Researcher: An arginine stands among glutamates on a helical face of our target, an AcrR family transcriptional regulator from Halanaerobacter jeridensis.

Target: MYLAVIIRAFEQFIKLIEQNLEAMSEQNGWVKIETIGRSFLELYQEYPDYFKAIANYETQKEDFSSDDQLMQEYYQKGEQAFEFLTTAVKEGIADGSIREDIDVTDTALILWANIMGVNSLVAKKKAYLEGYHQREVEEIITAMFDFAKRSIRK

Starting minibinder, 93 residues: HHHLDDEEQKKLKKKLLKIAKKFVDKYQKLIKEYGLTSPLYKALKAAYKLYQRVESAPYIDEEIIEEAKELIKDAKKVVKKAKKAAKKKKKKQ

Predicted structure:
Amino acid sequence: MYLAVIIRAFEQFIKLIEQNLEAMSEQNGWVKIETIGRSFLELYQEYPDYFKAIANYETQKEDFSSDDQLMQEYYQKGEQAFEFLTTAVKEGIADGSIREDIDVTDTALILWANIMGVNSLVAKKKAYLEGYHQREVEEIITAMFDFAKRSIRK
Amino acid sequence: HHHLDDEEQKKLKKKLLKIAKKFVDKYQKLIKEYGLTSPLYKALKAAYKLYQRVESAPYIDEEIIEEAKELIKDAKKVVKKAKKAAKKKKKKQ
Repeated sequence: MYLAVIIRAFEQFIKLIEQNLEAMSEQNGWVKIETIGRSFLELYQEYPDYFKAIANYETQKEDFSSDDQLMQEYYQKGEQAFEFLTTAVKEGIADGSIREDIDVTDTALILWANIMGVNSLVAKKKAYLEGYHQREVEEIITAMFDFAKRSIRK
Repeated sequence: HHHLDDEEQKKLKKKLLKIAKKFVDKYQKLIKEYGLTSPLYKALKAAYKLYQRVESAPYIDEEIIEEAKELIKDAKKVVKKAKKAAKKKKKKQ
């Protein structure tokens, strides 16, 4: 039951990514990375239960050798979503928006972690960020992308 | 606009497609120039959504026309916000 909800959450997230990347089809790989990251925040805004399902379940111990069909589908949907990031990184290297001297998989994994963590922070801790640190949600999202861009831009 | 005949609907559809495409192209150029910002992200998605709705609609209704009016109304504000955001980003760098 809980795993089936996570699979549907990934399906909806993939749908958002596909729709948004279609609109951004003429943009470089870096802009597509930003688009994927903003799609995760959009998932929170439109489907908060799906956002929570993905954000909370990513820490569970996984068994890649499982014969369970739901577990296999979970891995497949998760990898499908992740592949948008690796594809965008490869596109950025090809179009010059991202430097060539990086590991595609490591970079995509770090970007995935940043997107998940920062979006979860701004979604769950808005009052803390605004009240204690005087930061608006959009400022933190922008800062995340600026930080990542400085580390991987050409 | 159930009152428009088939030729008037066809002309309206063509006009709305041209408007939506113009804004899609405009916002894609602005993203290339200033980078992706929240206003440009939302603006390009809205323009692209309008394009798809008009393209797929059998008839142009008032809901589609209102969506187009909102796109036109917001255009100057979107450009101003994008330039401001780009200037602020350069200052931090």

Modeller: That is the target's Arg38. Structures and effects on binding here are all computed, not measured. Substitutions are in the binder, and the partners they touch are the target's.

Researcher: Loop residue Leu36 touches Met24, Val31 and Glu34, while Ser38 in helix 2 touches Glu138. Do Leu36 to Tyr and Ser38 to Ala leave affinity intact?

Modeller: No, predicted affinity drops sharply. No reliable pose emerges, so contacts cannot explain why.

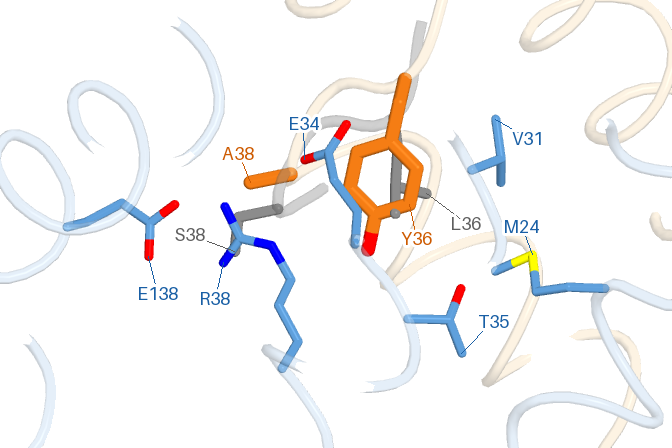
Leu36 to Tyr and Ser38 to Ala near target Met24, Val31 and Glu138, with old side chains gray, new ones orange and target residues blue. Throughout, dashed lines are the polar contacts of just the one model drawn; only those that persist from model to model count as bonds in the text.

Researcher: Thr37 has no steady partner; Tyr41 hydrogen-bonds to Asn20 and lies against Met24, Thr35 and Arg38. Do Thr37 to Ser and Tyr41 to Phe weaken or strengthen association?

Modeller: They strengthen it in the prediction, becoming the baseline. Ser37 grazes Arg38 and Glu138. Phe41 loses the hydrogen bond but touches all four partners, so the hydroxyl seems dispensable.

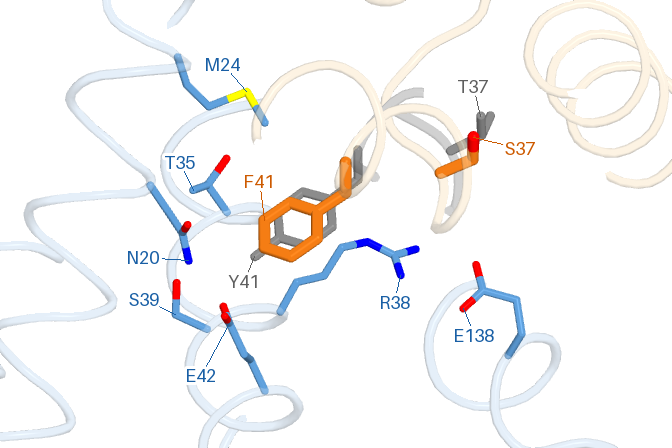
Tyr41 to Phe and Thr37 to Ser near target Asn20, Met24 and Arg38.

Researcher: Ser38 meets Glu138, Tyr48 contacts Glu22 and Ala23, Asp74 has no partner, and Lys89 in helix 3 pairs with Asp146. After Ser38 to Glu, Tyr48 to Gly, Asp74 to Asn and Lys89 to Arg, how well does it bind?

Modeller: Less well, the prediction says. Glu38 and Arg89 add salt bridges, but Gly48 touches nothing. Losing that ring, and putting flexible glycine in a helix, may outweigh the gains.

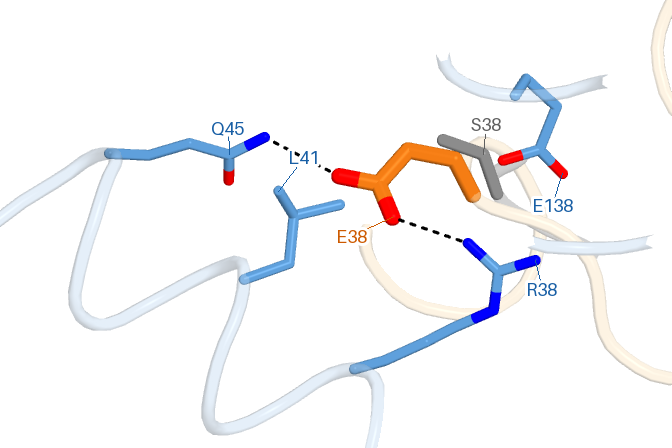
Ser38 to Glu near target Arg38, Gln45 and Glu138.

Researcher: Gln28 in helix 1 hydrogen-bonds to Ala23 and Gln27. Does Gln28 to Asn, with Lys89 to Arg again, beat the baseline's affinity?

Modeller: Yes, predicted affinity is better, and both carry forward. Asn28 keeps those bonds. Arg89 bridges Glu34 and Asp146 and touches Thr142; its broad charged tip plausibly suits two acids.

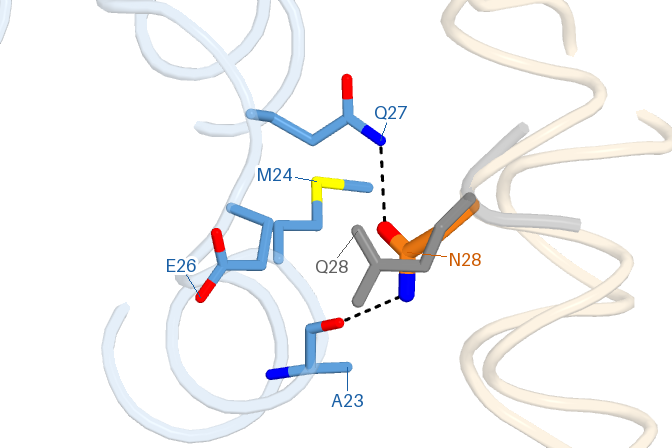
Gln28 to Asn near target Ala23 and Gln27.

Researcher: Leu44 rests against Ala23 and Met24, and Arg89 holds those acids. Assess whether Leu44 to Asp and Arg89 to Tyr damage binding.

Modeller: They do; modelled binding suffers badly, with no dependable pose. Placing charge against a nonpolar patch and removing salt bridges could both hurt.

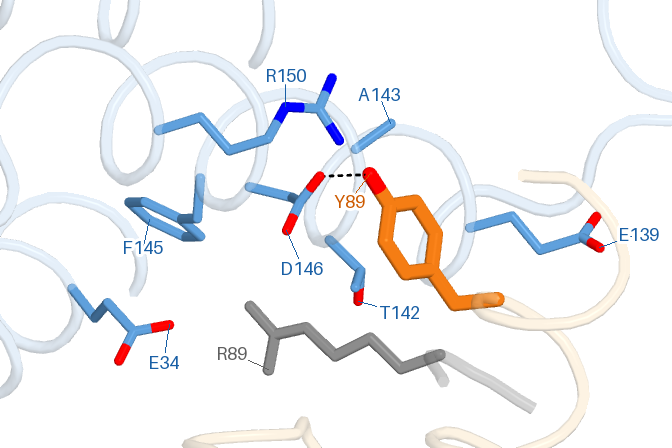
Arg89 to Tyr near target Glu34, Thr142 and Asp146.

Researcher: Leu4, Lys49 and Ala85 lack steady partners; Ser38 bonds through its backbone to Glu138. Suppose we introduce Leu4 to Asn, Ser38 to Glu, Lys49 to Arg and Ala85 to Val?

Modeller: Binding is expected to improve, making this the baseline. Binder Glu38 pairs with target Arg38 and hydrogen-bonds to Gln45, despite like-charged Glu138 nearby. Val85 touches Glu138, while Asn4 and Arg49 touch nothing. The added contacts probably help, though no substitution is isolated.

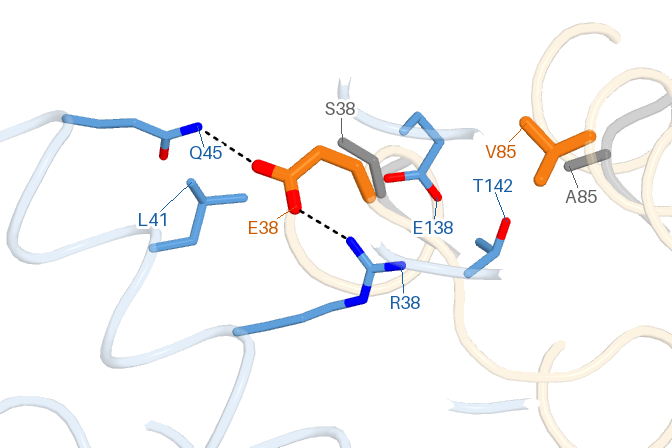
Ser38 to Glu and Ala85 to Val near target Arg38, Gln45 and Glu138.

Researcher: Lys45 in helix 2 binds Asn20 and Glu42, and Arg89 spans Glu34 and Asp146. Do Lys45 to Arg and Arg89 to Lys preserve affinity?

Modeller: No, computed affinity drops. Arg45 keeps both partners and adds Gln19, but Lys89 makes neither salt bridge, the likelier cost.

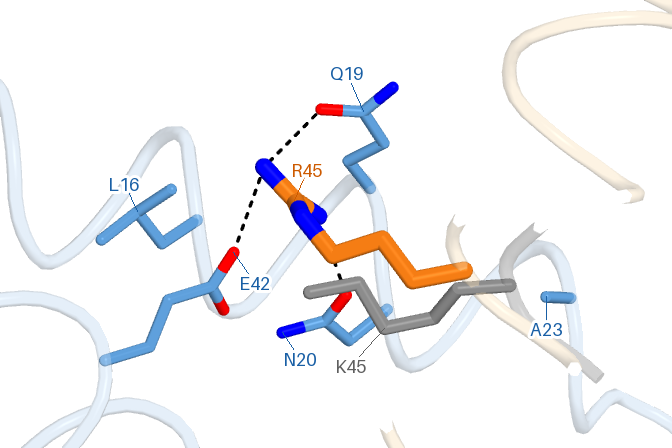
Lys45 to Arg near target Gln19, Asn20 and Glu42.

Researcher: Leu36 now touches Val31, Glu34 and Arg38, and Glu38 binds Arg38 and Gln45. Do Leu36 to Glu and Glu38 to Met weaken or strengthen association?

Modeller: They weaken it in the model. Glu36 takes over the Arg38 salt bridge but sits close to Glu34, perhaps repelling it. Met38 touches Arg38 and Leu41 but loses the Gln45 bond.

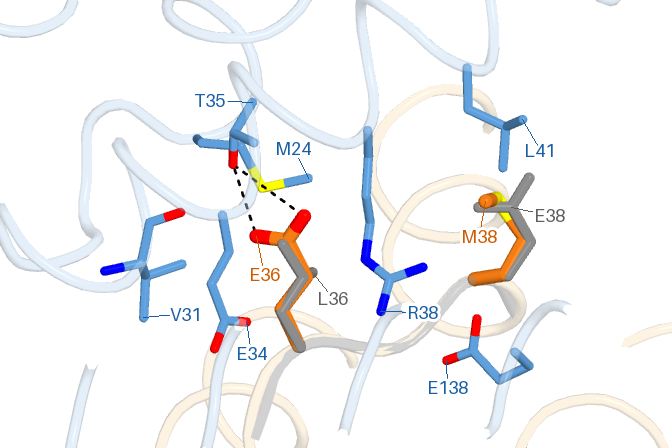
Leu36 to Glu and Glu38 to Met near target Glu34, Arg38 and Leu41.

Researcher: Phe41 covers Asn20, Met24, Thr35 and Arg38, and Arg89 has its two acids. How well does it bind after Phe41 to Thr and Arg89 to Ser?

Modeller: Far less well, by prediction. Thr41 only brushes Arg38, and Ser89 keeps just a hydrogen bond to Asp146. Both seem too short.

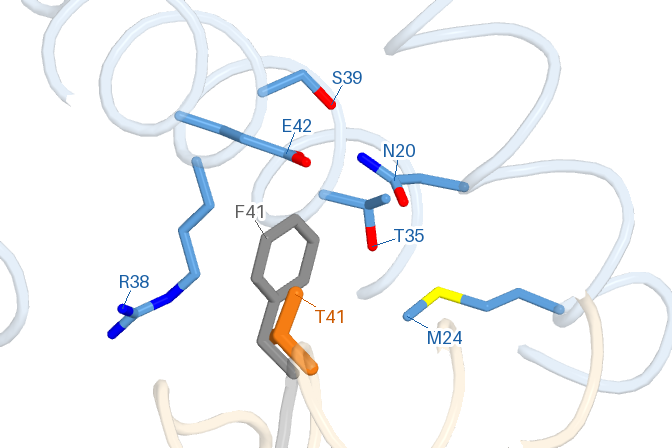
Phe41 to Thr near target Met24, Thr35 and Arg38.

Researcher: Leu36 and Phe41 both lean on Arg38. Do Leu36 to Glu and Phe41 to Tyr give better affinity than the baseline?

Modeller: No, poorer predicted affinity. Tyr41 hydrogen-bonds to Asn20 and Glu42, but Glu36 again crowds Glu34, and Glu38 loses Arg38 and Gln45. The new bonds apparently don't compensate.

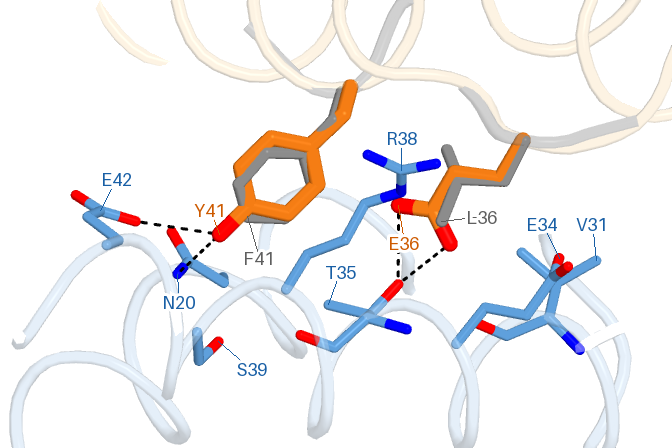
Phe41 to Tyr and Leu36 to Glu near target Asn20, Glu34 and Glu42.

Researcher: Glu38, Lys45 and Arg89 all form salt bridges; terminal Gln93 has no partner. Do Glu38 to Tyr, Lys45 to Ser, Arg89 to Tyr and Gln93 to Arg damage binding?

Modeller: They do, severely, in the prediction. Tyr38 keeps Gln45, Ser45 keeps Asn20, Tyr89 touches Glu139 and Thr142, and Arg93 grazes Asp146. All three positions lose their salt bridges, which probably explains it.

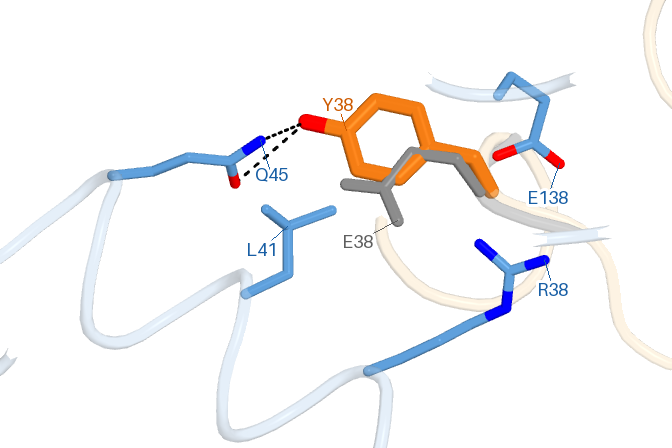
Glu38 to Tyr near target Arg38, Gln45 and Glu138.

Researcher: Asn28 hydrogen-bonds to Glu26 and Gln27, and Phe41 lies against Met24. What would Asn28 to Phe with Phe41 to Tyr do?

Modeller: Predicted binding weakens greatly, with no trustworthy pose. Tyr41 has allowed a pose before, so I suspect Phe28, whose ring cannot replace the amide's hydrogen bonds.

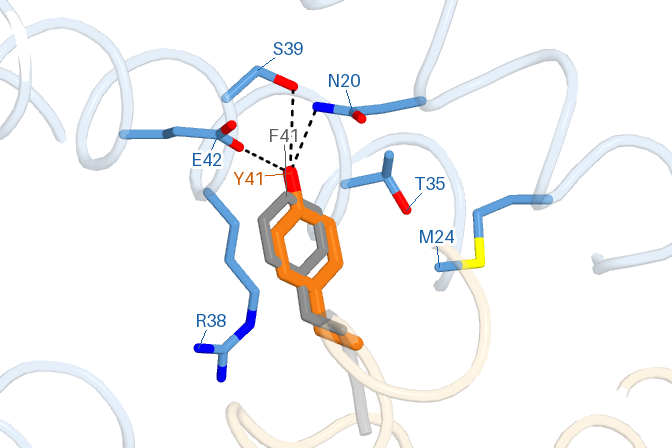
Phe41 to Tyr near target Asn20, Met24 and Arg38.

Researcher: Binder Ile31 touches target Gln27 and Val31, which Leu36 also meets. Is affinity intact after Ile31 to Glu and Leu36 to Gln?

Modeller: No, modelled affinity falls steeply. Glu31 shifts to Met24 and Gln36 hydrogen-bonds to Thr35. Neither touches Val31, suggesting that it needs nonpolar cover.

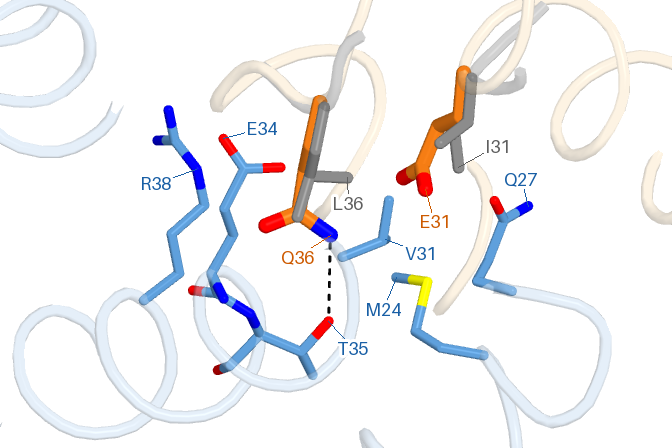
Leu36 to Gln and Ile31 to Glu near target Met24, Val31 and Thr35.

Researcher: Ile31 has those same partners, and Ser37 grazes Arg38 and Glu138. Do Ile31 to Ser and Ser37 to Ile weaken or strengthen association?

Modeller: They greatly weaken predicted association. Ser31 scarcely reaches Gln27, and Ile37 makes only glancing contacts. Lost packing on Val31 is again a plausible cause.

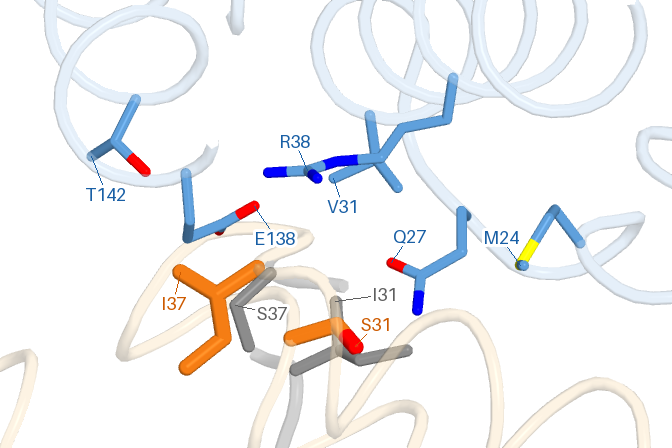
Ile31 to Ser and Ser37 to Ile near target Gln27, Val31 and Arg38.

Researcher: Phe41 has its four partners, and Arg89 its two salt bridges. How does it bind after Phe41 to Ala and Arg89 to Leu?

Modeller: Much less well, as computed. Ala41 hardly reaches Met24, and Leu89 touches Asp146 without pairing charges. Both losses probably matter.

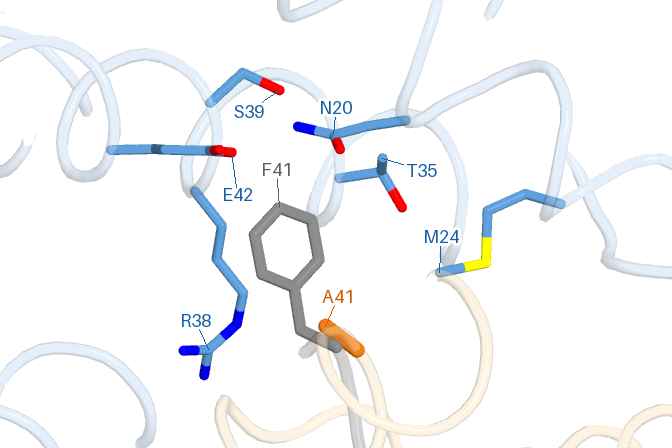
Phe41 to Ala near target Asn20, Met24 and Arg38.

Researcher: Which design comes out best overall?

Modeller: The baseline carrying Asn4, Asn28, Ser37, Glu38, Phe41, Arg49, Val85 and Arg89, predicted to bind far better than the start: HHHNDDEEQKKLKKKLLKIAKKFVDKYNKLIKEYGLSEPLFKALKAAYRLYQRVESAPYIDEEIIEEAKELIKDAKKVVKKAKKVAKKRKKKQ

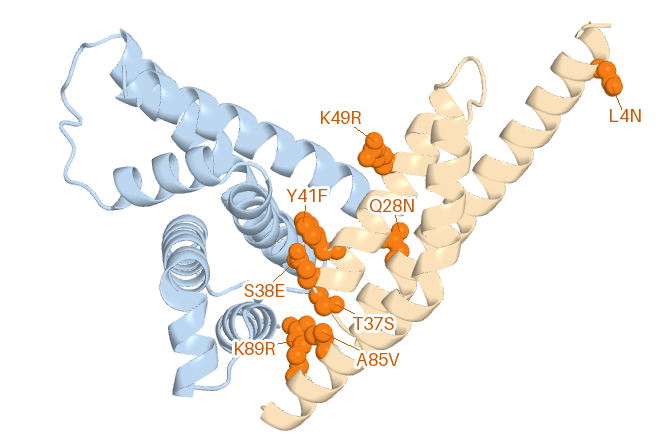
The final complex, target pale blue and binder pale orange, with changed side chains as orange spheres.

Researcher: What does this target want?

Modeller: The predictions favor nonpolar packing edged by matched charges. On the binder, that means Phe41 and Leu44 against Met24, Ile31 and Leu36 covering Val31, and Tyr48 over Glu22 and Ala23. Around them, Asn28 bonds to Glu26 and Gln27, Glu38 pairs with Arg38, Lys45 with Glu42, and Arg89 with Glu34 and Asp146.

Substitutions always came in groups, so individual credit is inferred. Still, the predictions disfavor small side chains at binder positions 41 and 48, polar ones at 31, 36 and 44, a bulky ring at 28, and giving up the positive charge at 89.